Biochemist: The target is bacterial steroid delta-isomerase: MDNTHKIATVHKYVEAFANSDIQLIREIYAEDAVVEDPVGSEPHVGIDAVVRFYEGAFATGARLALTGDVRCAGNAAAFPFKVIMEGIDISPIDVFEFNDAGKVVKMKAYWGG

The starting antibody Fv, numbered sequentially along each chain, is: VH: EVQLQESGPSLVKPSQTLSLTCSVTGDVSRVNDLSWIRKFPGNKLEYMGYITNADRTGYHPSLKSRISITRDTSKNQHYLQLSSVTTEDTATYYCANGSLSYWGEGTLVTVSA VL: DIVLTQSPATLSVTPGDSVSLSCRASQSVDLALHWYQQKSHESPRLLIKYASTLESGIPSRFSGSGSGTDFTLSINSVETEDFGMYFCQQSLEVLPTFGGGTKLEIK

Structure prediction before any mutation:
Amino acid sequence: MDNTHKIATVHKYVEAFANSDIQLIREIYAEDAVVEDPVGSEPHVGIDAVVRFYEGAFATGARLALTGDVRCAGNAAAFPFKVIMEGIDISPIDVFEFNDAGKVVKMKAYWGG
Amino acid sequence: EVQLQESGPSLVKPSQTLSLTCSVTGDVSRVNDLSWIRKFPGNKLEYMGYITNADRTGYHPSLKSRISITRDTSKNQHYLQLSSVTTEDTATYYCANGSLSYWGEGTLVTVSA
Amino acid sequence: DIVLTQSPATLSVTPGDSVSLSCRASQSVDLALHWYQQKSHESPRLLIKYASTLESGIPSRFSGSGSGTDFTLSINSVETEDFGMYFCQQSLEVLPTFGGGTKLEIK
């Protein structure tokens, strides 16, 4: 898996929030994806649960702004960002783990703790 | 595959309300949030405001008392209304998606007696 | 609001020259800085997102660099279709702002 695809996937994720575009979420995630956001919370298991999670996030109007470079290693990419929304001051790091088809199979969001 | 097109009058008298329509065609599912931007004579760009797929709006502070952004999802149309216009509102008006990656062609509106 | 200051206001060059355009932010925008081209009678076109990432379909002679407050758009070997206005835009705030633009014109 080359780093160009991983970086493009992170940008697609940011774009999904900028446009409230749930189809991009379906393009990013594998059918069996697991999203843990934040780490330590009940995970969202499978694409249907993942989609419901992001539909809720999009309804808040939140947008994302990358604050540093996407860092790639192995089958993973980690990226720092800020949540752009009134009254919110959250600067997470998310980690995407990719399967061989180039889909995100696991996502962990580091914030809150 | 997404096209945005602004329409409305090209000439508006001072004190009237400027009303513009943004029509979305092609892959309309890719444009869920919409922004309005204007370019003044002299090439200054101003972000006017947005509407989300949850009908949340945000407006430039200098326009809040005069601006309304609405939408009609059954027609794939978004609307800009700017009341009490003056000659200082003469500009080319654009609609764009939330990430500002797709822009309409723009429409020049002149405010003149 | 975050003010973006672009310089120079006008840059006159001959096709084939290599140029750099500056955008300076009044406070850090981290990597949330984007570049647009606008030719006469056209709408803005996204060139560079997040300081350095080339938008799909944009020629590789365009590149971006910088972070925080100081950003540069570079064009290697300017072509005749490159003349026009260039704007920077920040997305760190709920409402974005634009720079005042740089006009790239033929000498």

Structural biologist: All structures and outcomes here are computational predictions, judged at the interface rather than measured.

Biochemist: What does heavy D33E/A54S do?

Structural biologist: Asp33, in CDR-H1, rests against target Asn19 and hydrogen-bonds to Ser20; Ala54, in CDR-H2, meets target Ala59. The pair is predicted to impair binding severely. Glu33 trades its predecessor's contacts for a salt bridge to target Arg63, and Ser54 only grazes Ala59. The new charge pair apparently cannot repay those losses.

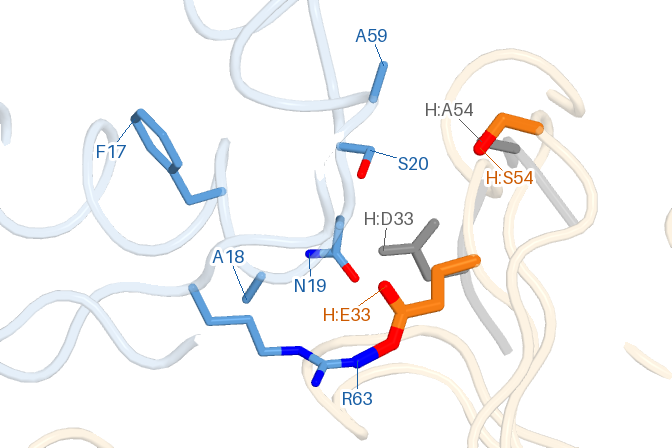
Heavy D33E/A54S near target Asn19, Ser20, Ala59 and Arg63, with old side chains gray, new ones orange and target residues blue. These views use one predicted model apiece and draw its polar contacts as dashes; the description keeps to bonds found in a majority of the models.

Biochemist: And heavy N32D/light D30S?

Structural biologist: Heavy Asn32 hydrogen-bonds to the backbone of target Asn19 and Ser20, while light Asp30 leans on target Thr67. The variant underperforms badly in silico. It has no reliable placement, so contacts cannot explain why.

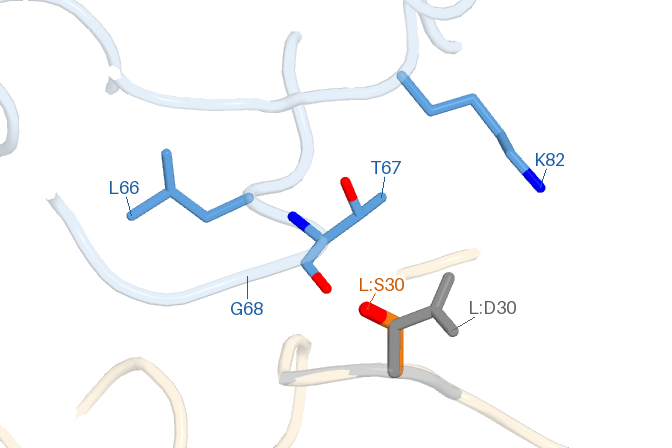
Light D30S, overlaid on the earlier pose, near target Thr67 and Gly68.

Biochemist: What about heavy R56K/light L31D?

Structural biologist: Heavy Arg56 bonds to target Ala59's backbone and lies against Thr60; light Leu31 covers target Thr67 and Gly68. Predicted binding weakens. Lys56 keeps only the Thr60 contact, and Asp31 hydrogen-bonds to target His11. Light Lys49 gains a salt bridge to target Glu15, but light Tyr50 releases the strand from Leu64 to Leu66, which may cost more.

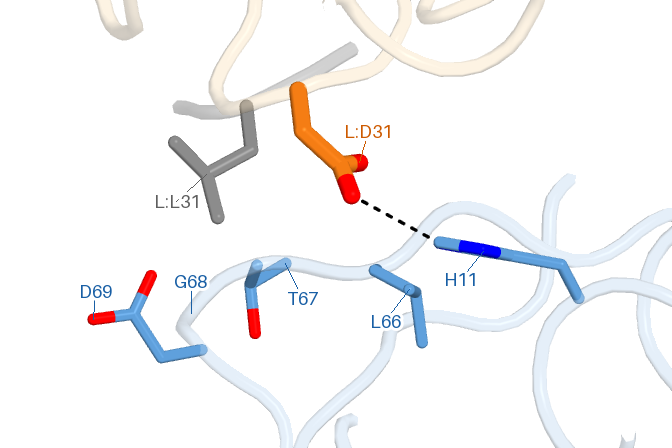
Light L31D near target His11, Thr67 and Gly68.

Biochemist: How does heavy N32S/light V94T fare?

Structural biologist: Heavy Asn32 has those backbone bonds, and light Val94, in CDR-L3, touches target Met85. This design is predicted to bind more weakly. Ser32 still meets target Ser20 without the bonds, and the more polar Thr94 leaves Met85, just brushing Ile84. Either loss could matter.

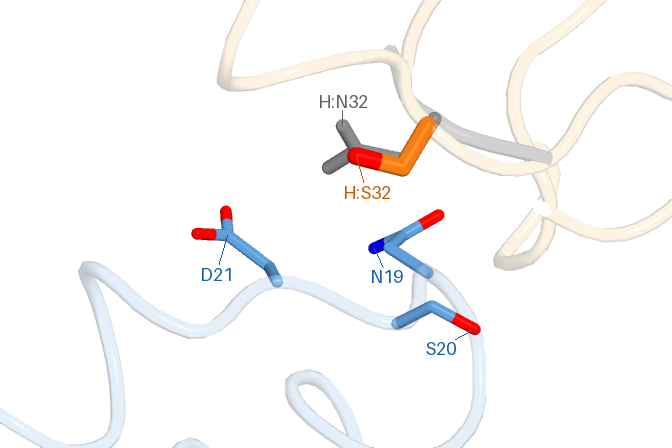
Heavy N32S near target Asn19 and Ser20.

Biochemist: Take heavy G98D/light Y50N.

Structural biologist: Heavy Gly98, in CDR-H3, bonds through its backbone to target Asn19. Light Tyr50, in CDR-L2, lies against target Val14, Ala65 and Leu66 and bonds to Leu64's backbone. The mutations are predicted to impair binding greatly. No convincing complex emerges, though removing a ring from that hydrophobic patch is a plausible cause.

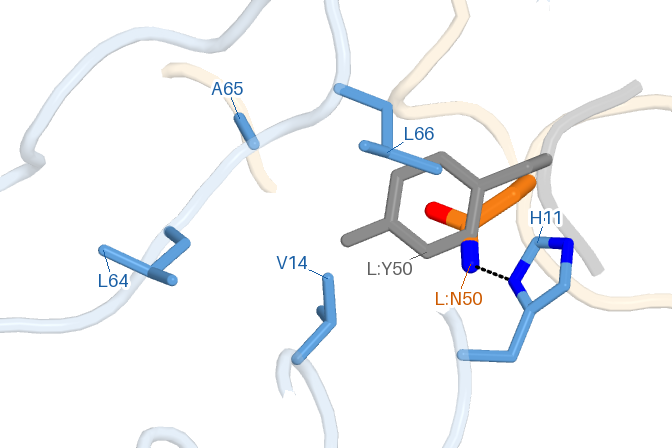
Light Y50N near target Val14, Leu64, Ala65 and Leu66.

Biochemist: What happens with heavy R30Q/R56D?

Structural biologist: Arg30 forms salt bridges with target Asp21 and Glu27, and Arg56 holds target Ala59 and Thr60. In silico, the variant underperforms by a wide margin. Its pose is uncertain, but glutamine cannot form those salt bridges, and aspartate cannot donate arginine's hydrogen bond.

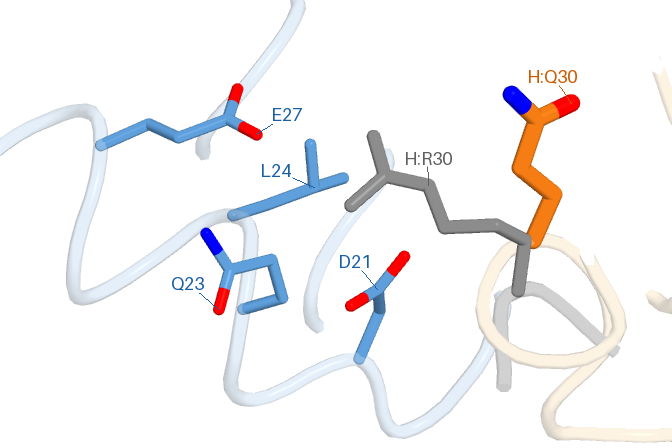
Heavy R30Q, overlaid on the earlier pose, near target Asp21 and Glu27.

Biochemist: And light A32Y/S91Q?

Structural biologist: Ala32 skims target Ala65 and Leu66, and Ser91 skims Ala65 and Ile84. Much weaker binding is predicted, with no dependable pose. Both replacements are larger, so they may crowd the target's strand.

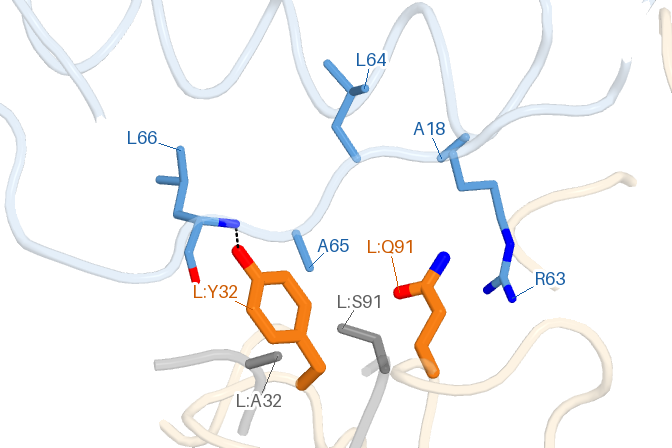
Light A32Y/S91Q near target Ala65 and Leu66.

Biochemist: What about heavy G98Y/light A32S?

Structural biologist: Heavy Gly98 offers just its backbone bond to target Asn19, and light Ala32 sits loosely by target Ala65 and Leu66. The design underperforms the incumbent in silico. Tyr98 keeps that bond and adds packing with target Ala18 and Arg63, while Ser32 bonds to Leu66's backbone. However, light Tyr50 loses target Leu64 and Ala65, and light Val94 loses Met85, so local gains seem to disturb other contacts.

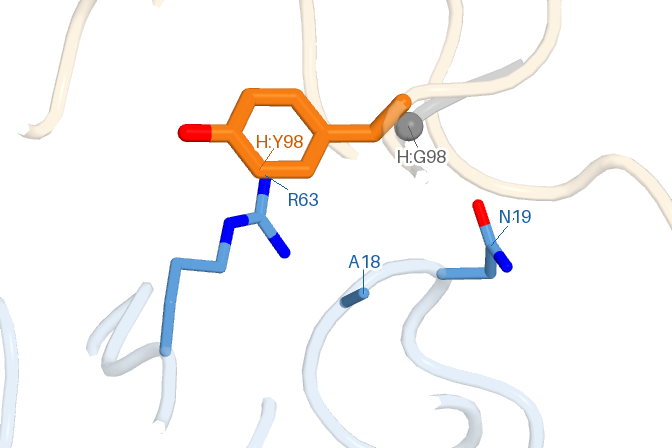
Heavy G98Y near target Ala18, Asn19 and Arg63.

Biochemist: How about heavy R30T/G98S?

Structural biologist: Arg30 pairs with target Asp21 and Glu27, and Gly98 bonds to target Asn19. This pair is predicted to bind far more weakly. The model finds no trustworthy arrangement. Losing the positive charge is again a suspect, though Ser98 may contribute.

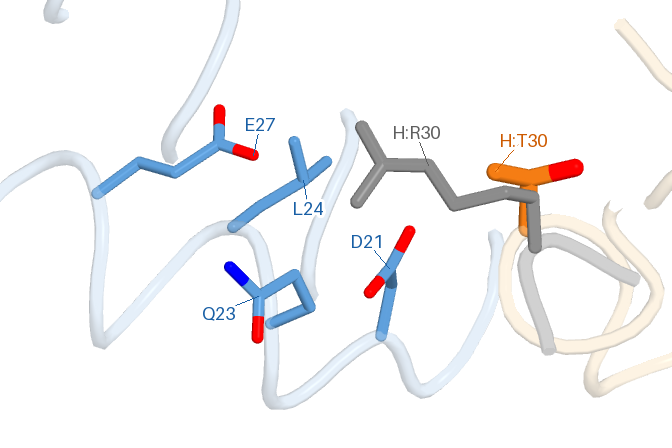
Heavy R30T, overlaid on the earlier pose, near target Asp21 and Glu27.

Biochemist: What does light L31M/T53W do?

Structural biologist: Leu31 covers target Thr67 and Gly68, and Thr53 rests on target His11. The mutations are predicted to impair binding sharply. The antibody shifts, putting Met31 against target Ile7 and Trp53 against Ala8 and Lys12. Despite new heavy-chain contacts, heavy Arg30 loses target Asp21 and light Tyr50 loses Val14. Tryptophan may be too bulky for the original fit.

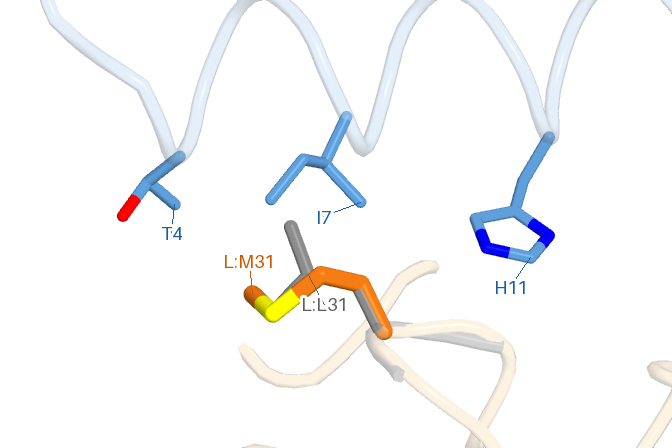
Light L31M near target Thr4, Ile7 and His11, with the old binder overlaid on the new pose.

Biochemist: And light T53S/L92I?

Structural biologist: Thr53 touches target His11, and Leu92 sits against target Ile84. The variant is predicted to bind more tightly and becomes the incumbent. Ser53 hydrogen-bonds to His11, while Ile92 lightly contacts target Ala65, Lys82 and Ile84. A small polar group may suit the histidine, but neither mutation is tested alone.

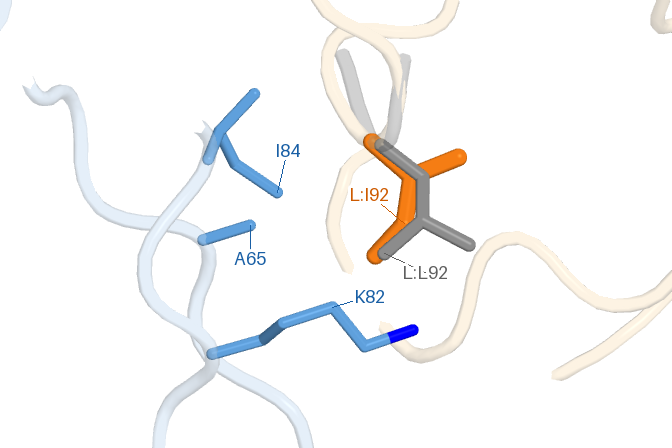
Light L92I near target Ala65, Lys82 and Ile84.

Biochemist: On that background, what about light A32Y/Y50K?

Structural biologist: Ala32 is at the edge of target Ala65 and Leu66, where Tyr50 spans the patch that includes Val14 and Leu64. The design falls far below the incumbent in silico and has no credible pose. Crowding by Tyr32, or lysine's charge on a hydrophobic surface, could be responsible.

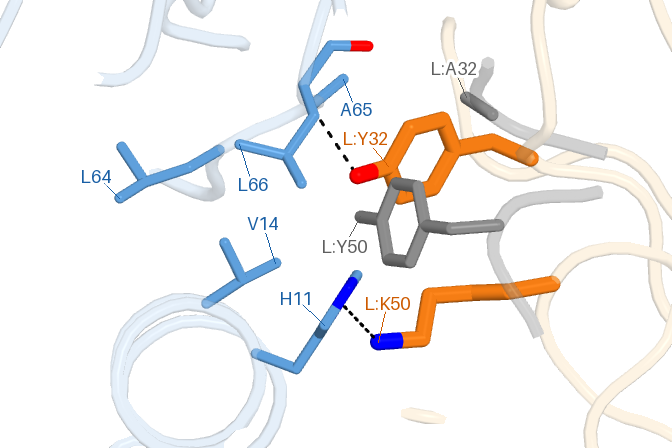
Light Y50K/A32Y near target Val14, Leu64, Ala65 and Leu66.

Biochemist: How does heavy D33N/light V94L fare?

Structural biologist: Heavy Asp33 contacts target Asn19 and Ser20, and light Val94 touches target Met85. The pair is predicted to improve binding, so both carry forward. Asn33 keeps the old contacts and bonds to target Ala18's backbone, probably because an amide can donate a hydrogen bond where a carboxylate cannot. Leu94 gives up Met85, but its backbone bonds to target Arg63. Either could explain the gain.

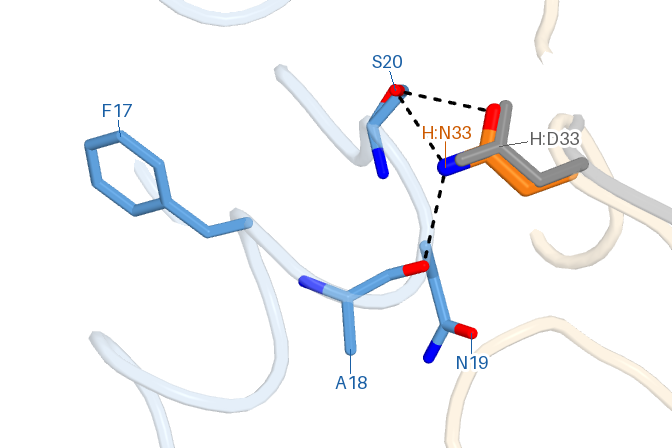
Heavy D33N near target Ala18, Asn19 and Ser20.

Biochemist: What happens with heavy N32D/G98R?

Structural biologist: Asn32 bonds to the backbone of target Asn19 and Ser20, and Gly98 to Asn19. The variant outperforms the incumbent in silico and replaces it. Asp32 retains only faint contact, and heavy Asn53 loses a bond to Ser20. Arg98, though, keeps the Asn19 bond, reaches target Gly61's backbone and lies along Arg63 despite their like charges. Heavy Arg30 and Asn97 add packing with target Leu24 and Asn19, respectively. These gains seem to outweigh the losses, and Asp32 is evidently tolerable in this setting.

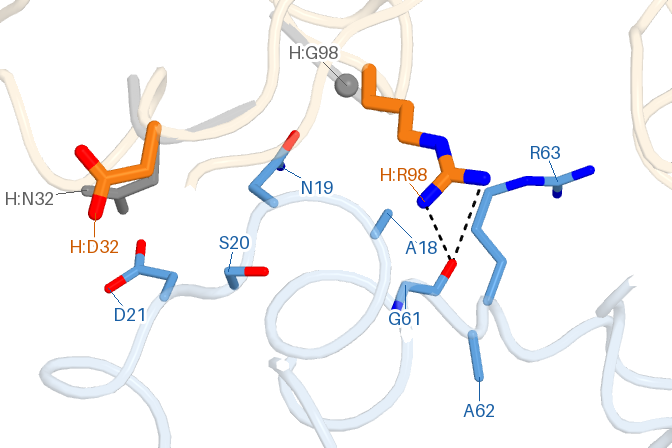
Heavy G98R/N32D near target Asn19, Ser20, Gly61 and Arg63.

Biochemist: And heavy N53L/light Y50L?

Structural biologist: Heavy Asn53 now only grazes target Ser20, while light Tyr50 holds target Val14 and Leu64 through Leu66. Predicted binding is much weaker. Leu53 packs against Ser20, but Leu50 abandons the patch for target His11. Light Ser53 regains a bond to His11, yet light Leu31 loses target Thr67 and Asp69, and heavy Arg30 loses Leu24. Hydrophobicity alone probably cannot replace tyrosine's broad ring and hydroxyl.

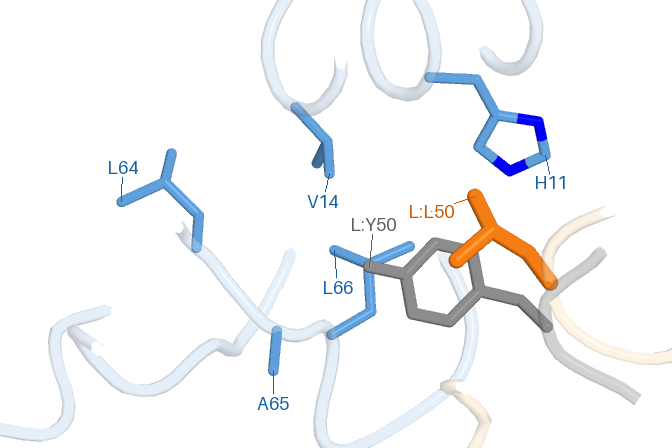
Light Y50L near target His11, Val14, Leu64 and Leu66.

Biochemist: Which design comes out best overall?

Structural biologist: The one carrying heavy N32D/D33N/G98R and light T53S/L92I/V94L. Its interface is confidently modelled, and it is predicted to bind far more tightly than the start: VH: EVQLQESGPSLVKPSQTLSLTCSVTGDVSRVDNLSWIRKFPGNKLEYMGYITNADRTGYHPSLKSRISITRDTSKNQHYLQLSSVTTEDTATYYCANRSLSYWGEGTLVTVSA VL: DIVLTQSPATLSVTPGDSVSLSCRASQSVDLALHWYQQKSHESPRLLIKYASSLESGIPSRFSGSGSGTDFTLSINSVETEDFGMYFCQQSIELLPTFGGGTKLEIK

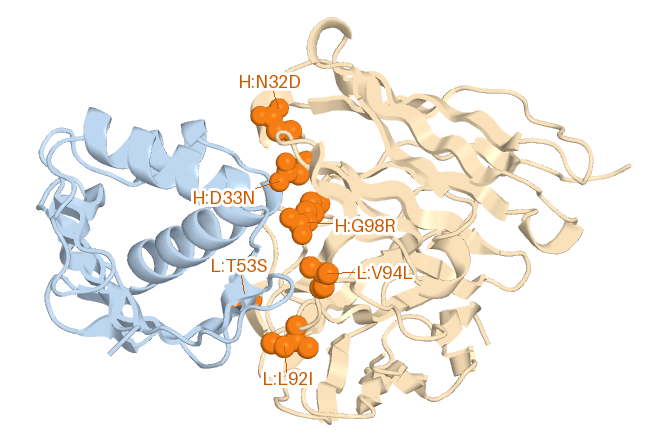
The final complex, with the target pale blue, the binder pale orange and side chains that differ from the start as orange spheres.

Biochemist: So what does this target want from a binder?

Structural biologist: The predictions favor hydrogen bonding around target Ala18 to Ser20, with an amide at heavy 33, the backbone at heavy 98, and heavy Ser99, which also joins Ser101 in bonding to target Glu15. They favor arginines at heavy 30 for target Asp21, at 56 for the backbone of Ala59 and Thr60, and at 98 for Gly61.

On the light chain, they favor Tyr50 over the target's hydrophobic Val14, Ala65 and Leu66, and Leu31 against the loop from Thr67 to Asp69. Ile92 meets target Lys82, while the backbone at light 91, 93 and 94 engages target Arg63.

They argue against replacing light Tyr50 or heavy Arg30, putting bulky residues at light 32, 53 or 91, and gaining one polar contact at the expense of established packing. Every mutation comes paired with another, so each single-position preference remains an inference.